Student: One glutamate on a helix of the target, the cyanobacterial flagellar protein FliT, meets several side chains of my nanobody.

The target is: MAKLTDETLTLIFQLLRQLAEGIEDASATEWLLFERYGETERTITELDELQSARERQRISYSRLNSILLTVLEAQPVASNAMLDLLAQAIEQASANLAGSNASIREIKEVWNLSS

The starting nanobody is: QVQLQESGGGLVQAGGSLKLSCTASGLNLGTYILGWFRQIARKKREFVASIIWAVGRTNYLDSVKGRFIISRDDAKNTLYLQMNSLKPEDTAVYYCAAVEVSGGPYRERNYDYWGQGTQVTVSS

Here is the predicted structure of the unmutated complex.
Amino acid sequence: MAKLTDETLTLIFQLLRQLAEGIEDASATEWLLFERYGETERTITELDELQSARERQRISYSRLNSILLTVLEAQPVASNAMLDLLAQAIEQASANLAGSNASIREIKEVWNLSS
Amino acid sequence: QVQLQESGGGLVQAGGSLKLSCTASGLNLGTYILGWFRQIARKKREFVASIIWAVGRTNYLDSVKGRFIISRDDAKNTLYLQMNSLKPEDTAVYYCAAVEVSGGPYRERNYDYWGQGTQVTVSS
Repeated sequence: MAKLTDETLTLIFQLLRQLAEGIEDASATEWLLFERYGETERTITELDELQSARERQRISYSRLNSILLTVLEAQPVASNAMLDLLAQAIEQASANLAGSNASIREIKEVWNLSS
Repeated sequence: QVQLQESGGGLVQAGGSLKLSCTASGLNLGTYILGWFRQIARKKREFVASIIWAVGRTNYLDSVKGRFIISRDDAKNTLYLQMNSLKPEDTAVYYCAAVEVSGGPYRERNYDYWGQGTQVTVSS
């Protein structure tokens, strides 16, 4: 087995799923904030942050998935350099997911958008 | 039941070394980030080092980079912190902590599980 352990694959797919959920959550929260309160001086910063949270997660998803596929295609084994890029992408995805979820959660709380 | 248990703290002269251990039970560590935090003199706990368990990716506080080495033993579910070239300003209570990867490696408030802490005292 020259490539990924089951443990690492599980981790990656968990991150990809969570990023997808975060993209949807950011998009839904943006729509709901705009629908209820519009784009105003009070809401424009939050709407911009929700767009940023969506984009950061989208970029992380695309990069992590692309590197995963490259590692899976590498034969007979993925190089140490490829595996290092994958570990870096995992770390960036983890950090971006945490930051985006915190932003979305805070906006939902301030504006009573949870439900 | 999740438990994190630290050991290896103590008193050491400046320039000396200590190795901290943290044994984890009740978690499947493969989707976790494990880290070390420290609390200096009633301040908020500050990030020291972390490792993404499955892939071994590490991160360090800048002031400890090159002196501290985080590592893991997967077979023993044990996290380590090798602390070298210790300085009096490294004196703190050191905590082992764990978070699912969705929490990210750096933010103290995202870590869900914490050990009891172990005292490290560096004398001049």

Numbering runs sequentially along each chain. What surrounds that glutamate?

Tutor: The target's E91 lies along a stretch with A87, I90, S94, L97 and A98, beside another helix bearing L11, Q14 and L15. All structures and binding outcomes here are computed predictions, with nothing measured. Each trial is compared with the template, the best design so far.

Student: The binder's V101, in CDR3, touches the target's L11 and L15, and its backbone hydrogen-bonds to S94. Can I order V101P without losing binding?

Tutor: No, predicted binding drops sharply, with no reliable pose. Proline lacks an amide hydrogen and constrains the backbone, which may disrupt that bond.

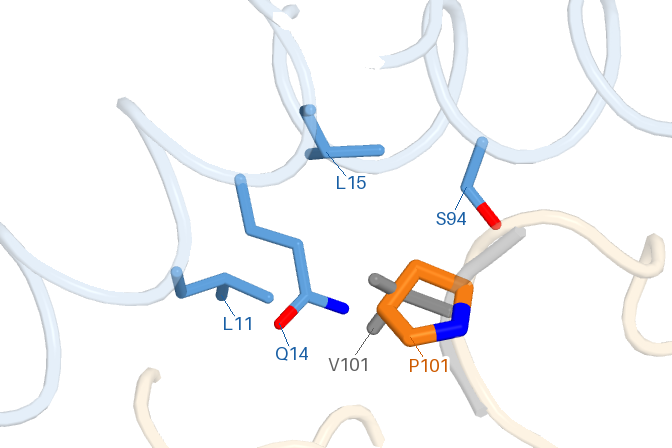
V101P overlaid on the template's pose near target L11, L15 and S94, with the old side chain gray, the new orange and the target blue. Dashes in these pictures mark polar contacts in a single prediction; a bond that most other predictions lack is treated as absent in the text.

Student: In CDR3, G103 grazes the target's A98, while R109 has no steady contact. Tell me what G103Q with R109K does to affinity.

Tutor: It lowers predicted affinity, leaving the pose uncertain. The loop may need glycine's flexibility, but either substitution could be responsible.

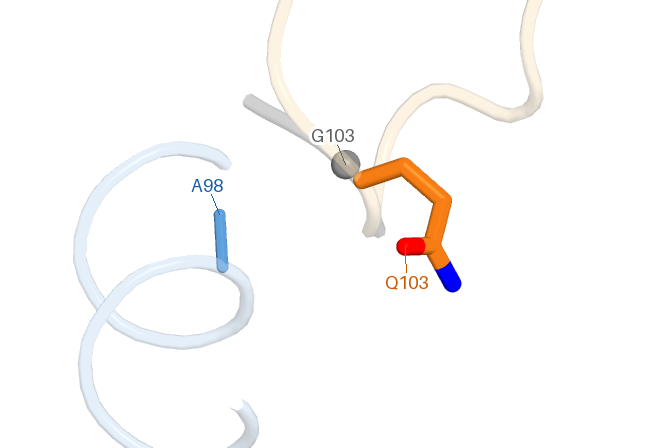
G103Q beside target A98.

Student: I52, in CDR2, rests against the target's I90 and E91. Does I52L help or hurt?

Tutor: It hurts predicted binding badly, and no convincing pose emerges. Leucine is equally greasy but branches farther out, so shape probably matters here.

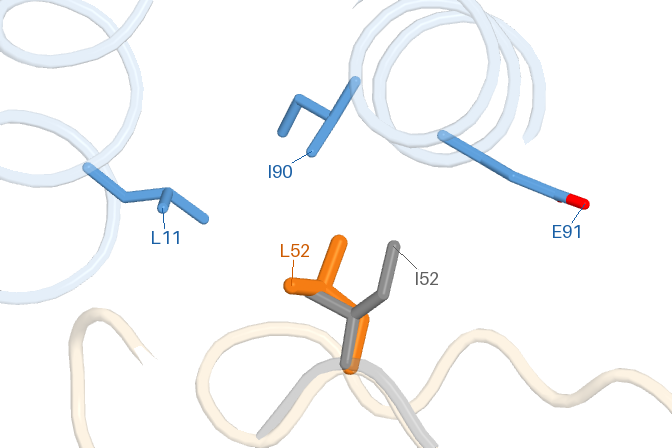
I52L overlaid on the template's pose near target L11, I90 and E91.

Student: CDR2's A54 touches the target's E7. CDR3's S102 touches L97 and shares a backbone hydrogen bond with A98. Is A54V with S102V expected to enhance or reduce affinity?

Tutor: It is expected to reduce it greatly, with no dependable pose. Either valine might crowd its neighbours.

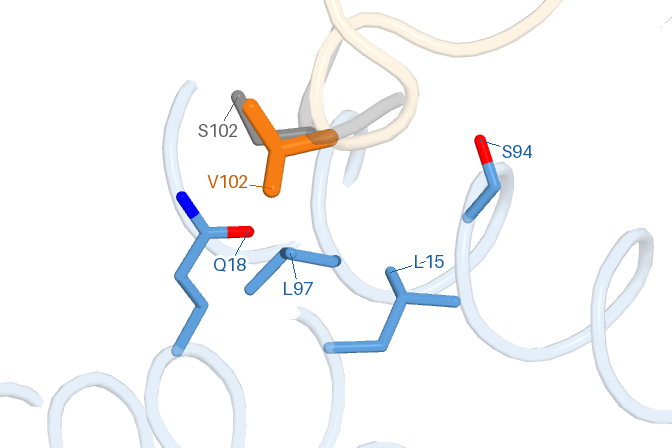
S102V overlaid on the template's pose near target L15, Q18, S94 and L97.

Student: CDR3's G104 brushes the target's S94, A95 and A98. Is G104R safe to order?

Tutor: No, binding likely falls steeply, and the pose becomes uncertain. So close to the helix, there is probably no room for arginine.

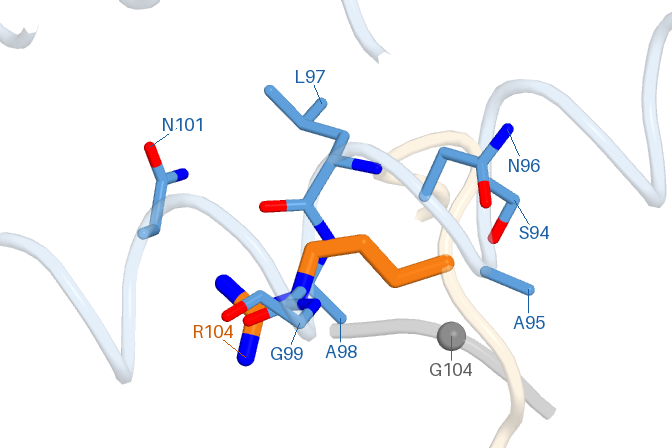
G104R overlaid on the template's pose along target S94 to G99.

Student: G30, in CDR1, lightly touches the target's E7 and L11. What does G30E do to affinity?

Tutor: It lowers predicted affinity, with no settled pose. A new carboxylate might repel E7, or the loop may need glycine.

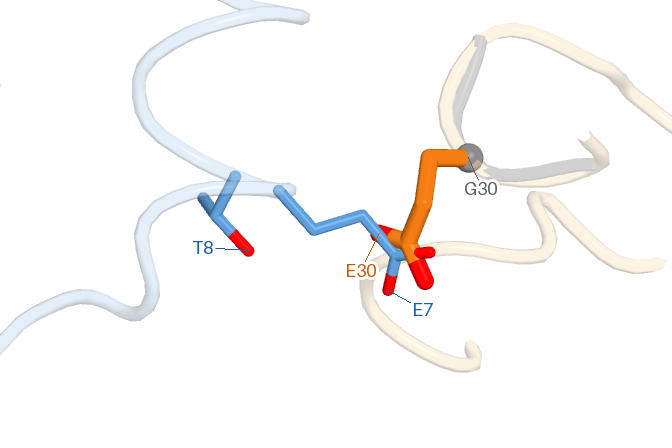
G30E overlaid on the template's pose near target E7 and T8.

Student: Back to S102, with its contacts to the target's L97 and A98. Does S102A help or hurt?

Tutor: Neither, in the prediction. Alanine still touches L97, though the backbone bond to A98 disappears. That bond and the hydroxyl both seem dispensable, and the starting design remains the template.

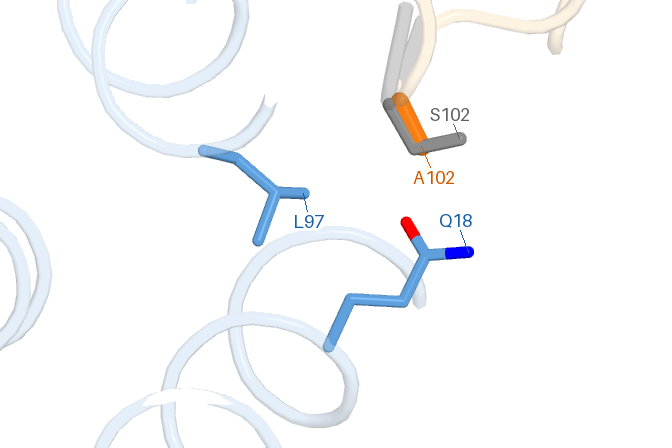
S102A beside target Q18 and L97.

Student: CDR3's Y106 hydrogen-bonds to the target's E91. Should Y106F enhance or reduce affinity?

Tutor: It is expected to reduce it, leaving the pose in doubt. Without its hydroxyl, a wholly nonpolar ring may suit these charged surroundings poorly.

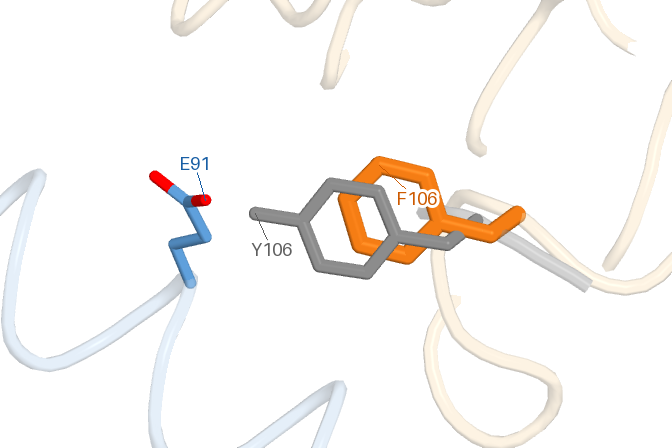
Y106F beside target E91.

Student: CDR2's R57 lies against the target's A87, Q88 and E91, forming a salt bridge with E91. Can I order R57K without worry?

Tutor: No, binding likely drops, and no pose is trustworthy. Lysine keeps the charge, so arginine's broad, flat end may be what matters.

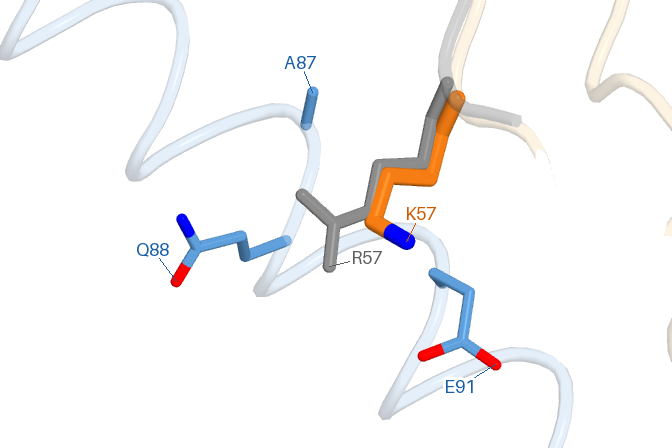
R57K beside target A87, Q88 and E91.

Student: Returning to Y106 and its hydrogen bond with the target's E91, tell me what Y106R does.

Tutor: It raises predicted affinity and enters the template. R106 makes no steady contact, but the binder's R107 now touches the target's A98. The bond to E91 is apparently optional. A polar residue may suit this position and let the loop resettle, though the contacts don't fully explain the gain.

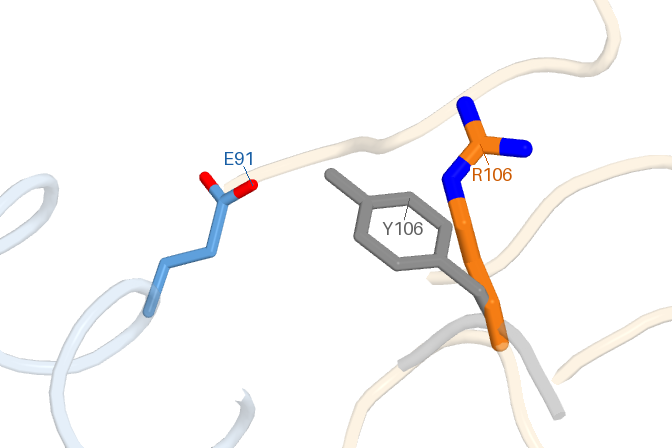
Y106R beside target E91.

Student: Now S102 touches the target's L97, and R107 its A98. Does S102T with R107Y help or hurt?

Tutor: It helps predicted binding, and both are carried forward. T102 reaches the target's Q14, L15 and Q18 as well as L97, while Y107 covers A98 and G99. The binder's T31 adds contact with T10, and its P105 with S94. Its A54 and D74 leave the target's E7, and its E100 loses a hydrogen bond to Q14. Broader packing probably helps, but this trial cannot divide the credit.

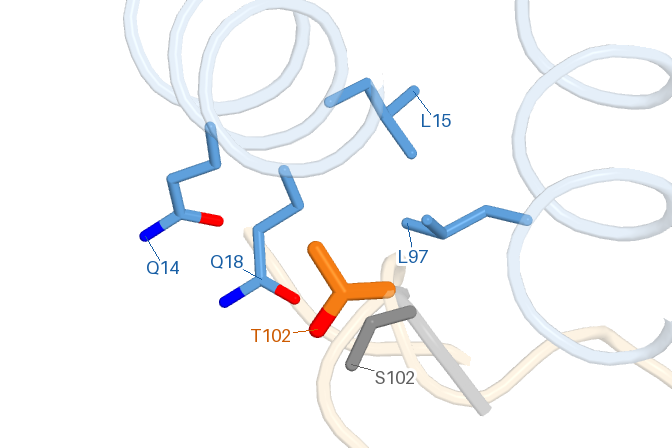
S102T among target Q14, L15, Q18 and L97.

Student: On this template, G104 skims the target's S94 and A98. Is G104R enhancing or reducing here?

Tutor: It is expected to be strongly reducing, again without a reliable pose. The remodelled loop seems to offer no more room.

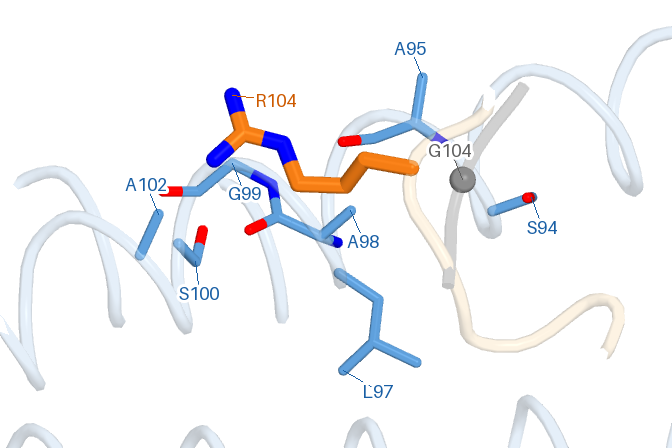
G104R overlaid on the template's pose near target S94, A95, A98 and G99.

Student: R57 still contacts the target's A87 and Q88 and salt-bridges to E91, which CDR2's N59 hydrogen-bonds. Can I safely order R57N with N59K?

Tutor: No, predicted binding falls a long way. K59 takes over the salt bridge, but N57 misses Q88. The binder's I52 also loses the target's I90, and its P105 loses S94. Charge pairing apparently cannot replace that packing, whichever substitution disturbs it.

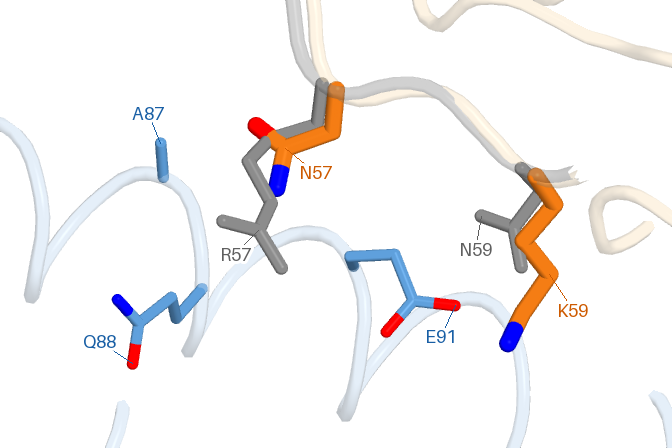
R57N and N59K beside target A87, Q88 and E91.

Student: Y107 covers the target's A98 and G99. What does the reversal Y107R do to affinity?

Tutor: It lowers predicted affinity greatly. Arginine keeps only A98, while the binder's T31 loses the target's L11 and Q14, and its T102 loses L15. This isolates tyrosine's value alongside T102: its ring probably lies well over those tiny residues and steadies the binder.

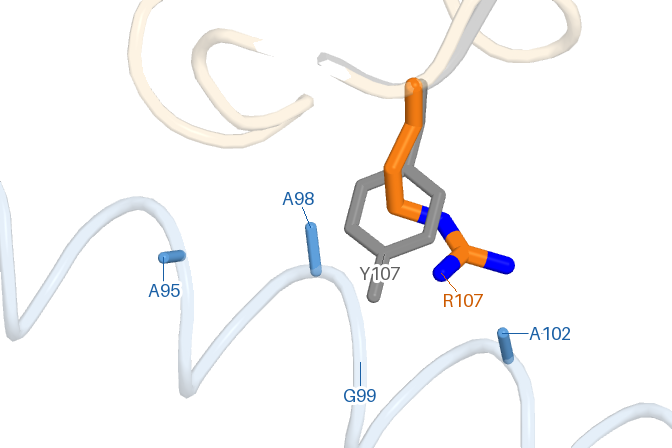
Y107R beside target A95, A98, G99 and A102.

Student: Consider R57 again, on the target's A87 and Q88 and paired with E91. Does R57Y help or hurt?

Tutor: It helps predicted binding and joins the template. Tyrosine touches all three without a salt bridge. Together with the lysine result, that suggests a broad, flat side chain matters more than charge.

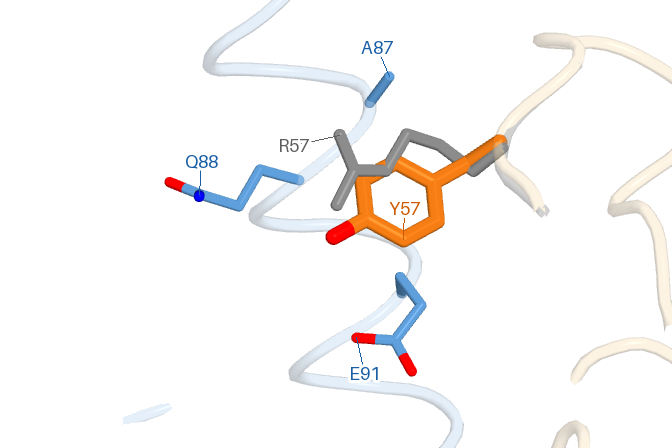
R57Y beside target A87, Q88 and E91.

Student: CDR3's E100 now only grazes the target's Q14, and Y107 sits on A98 and G99. Would E100T with Y107F enhance or reduce affinity?

Tutor: It is expected to reduce it. F107 keeps both contacts, T100 has no steady partner, and the binder's T102 loses the target's L15. The cause could be the missing hydroxyl or the change at position 100.

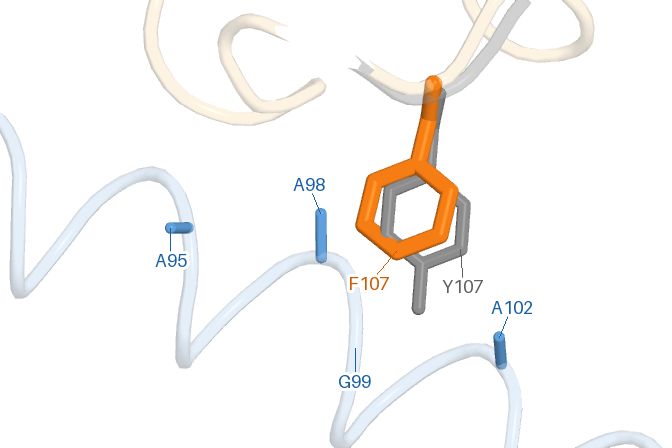
Y107F beside target A95, A98, G99 and A102.

Student: The binder's R109 now presses against the target's R105, a like charge, and salt-bridges to the target's E109. Can I order R109E without losing binding?

Tutor: Yes, binding should improve, so it is kept. The new glutamate makes no steady contact. Relieving repulsion from R105 plausibly outweighs losing the salt bridge.

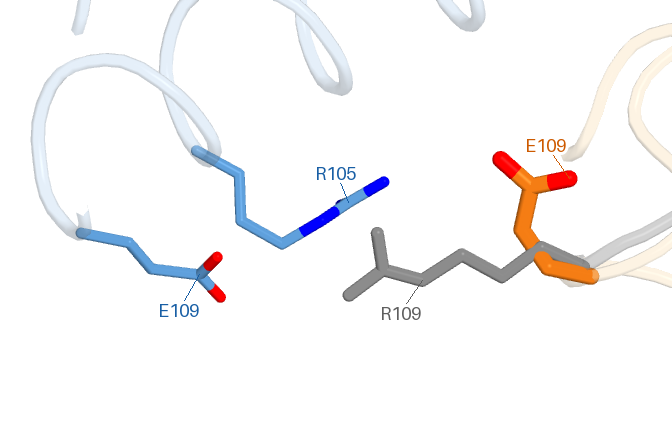
Binder R109E near target R105 and E109.

Student: Which design comes out best overall?

Tutor: The one carrying R57Y, S102T, Y106R, R107Y and R109E. It is predicted to bind far better than the start, with a confidently modelled interface.

Its sequence is: QVQLQESGGGLVQAGGSLKLSCTASGLNLGTYILGWFRQIARKKREFVASIIWAVGYTNYLDSVKGRFIISRDDAKNTLYLQMNSLKPEDTAVYYCAAVEVTGGPRYEENYDYWGQGTQVTVSS

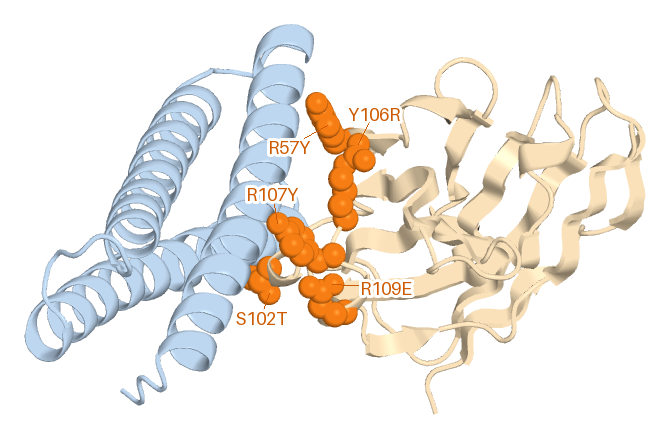
The final complex, with the target pale blue, the binder pale orange and side chains that differ from the start as orange spheres.

Student: So what does this target want from a binder?

Tutor: The predictions favor close packing along its helices. In CDR2, that means isoleucine at 52 against the target's I90, and tyrosine at 57 across A87, Q88 and E91, with the binder's N59 hydrogen-bonding to E91.

In CDR3, they favor valine at 101 against the target's L11 and L15, a small residue such as threonine at 102 by L97, and tyrosine at 107 over A98 and G99. Arginine at 106 and glutamate at 109 are favored without steady contacts of their own.

They argue against proline at 101, leucine at 52, phenylalanine at 106, bulk at 104, glutamate at 30 and positive charge beside the target's R105. They also discourage giving up packing to obtain a salt bridge with E91.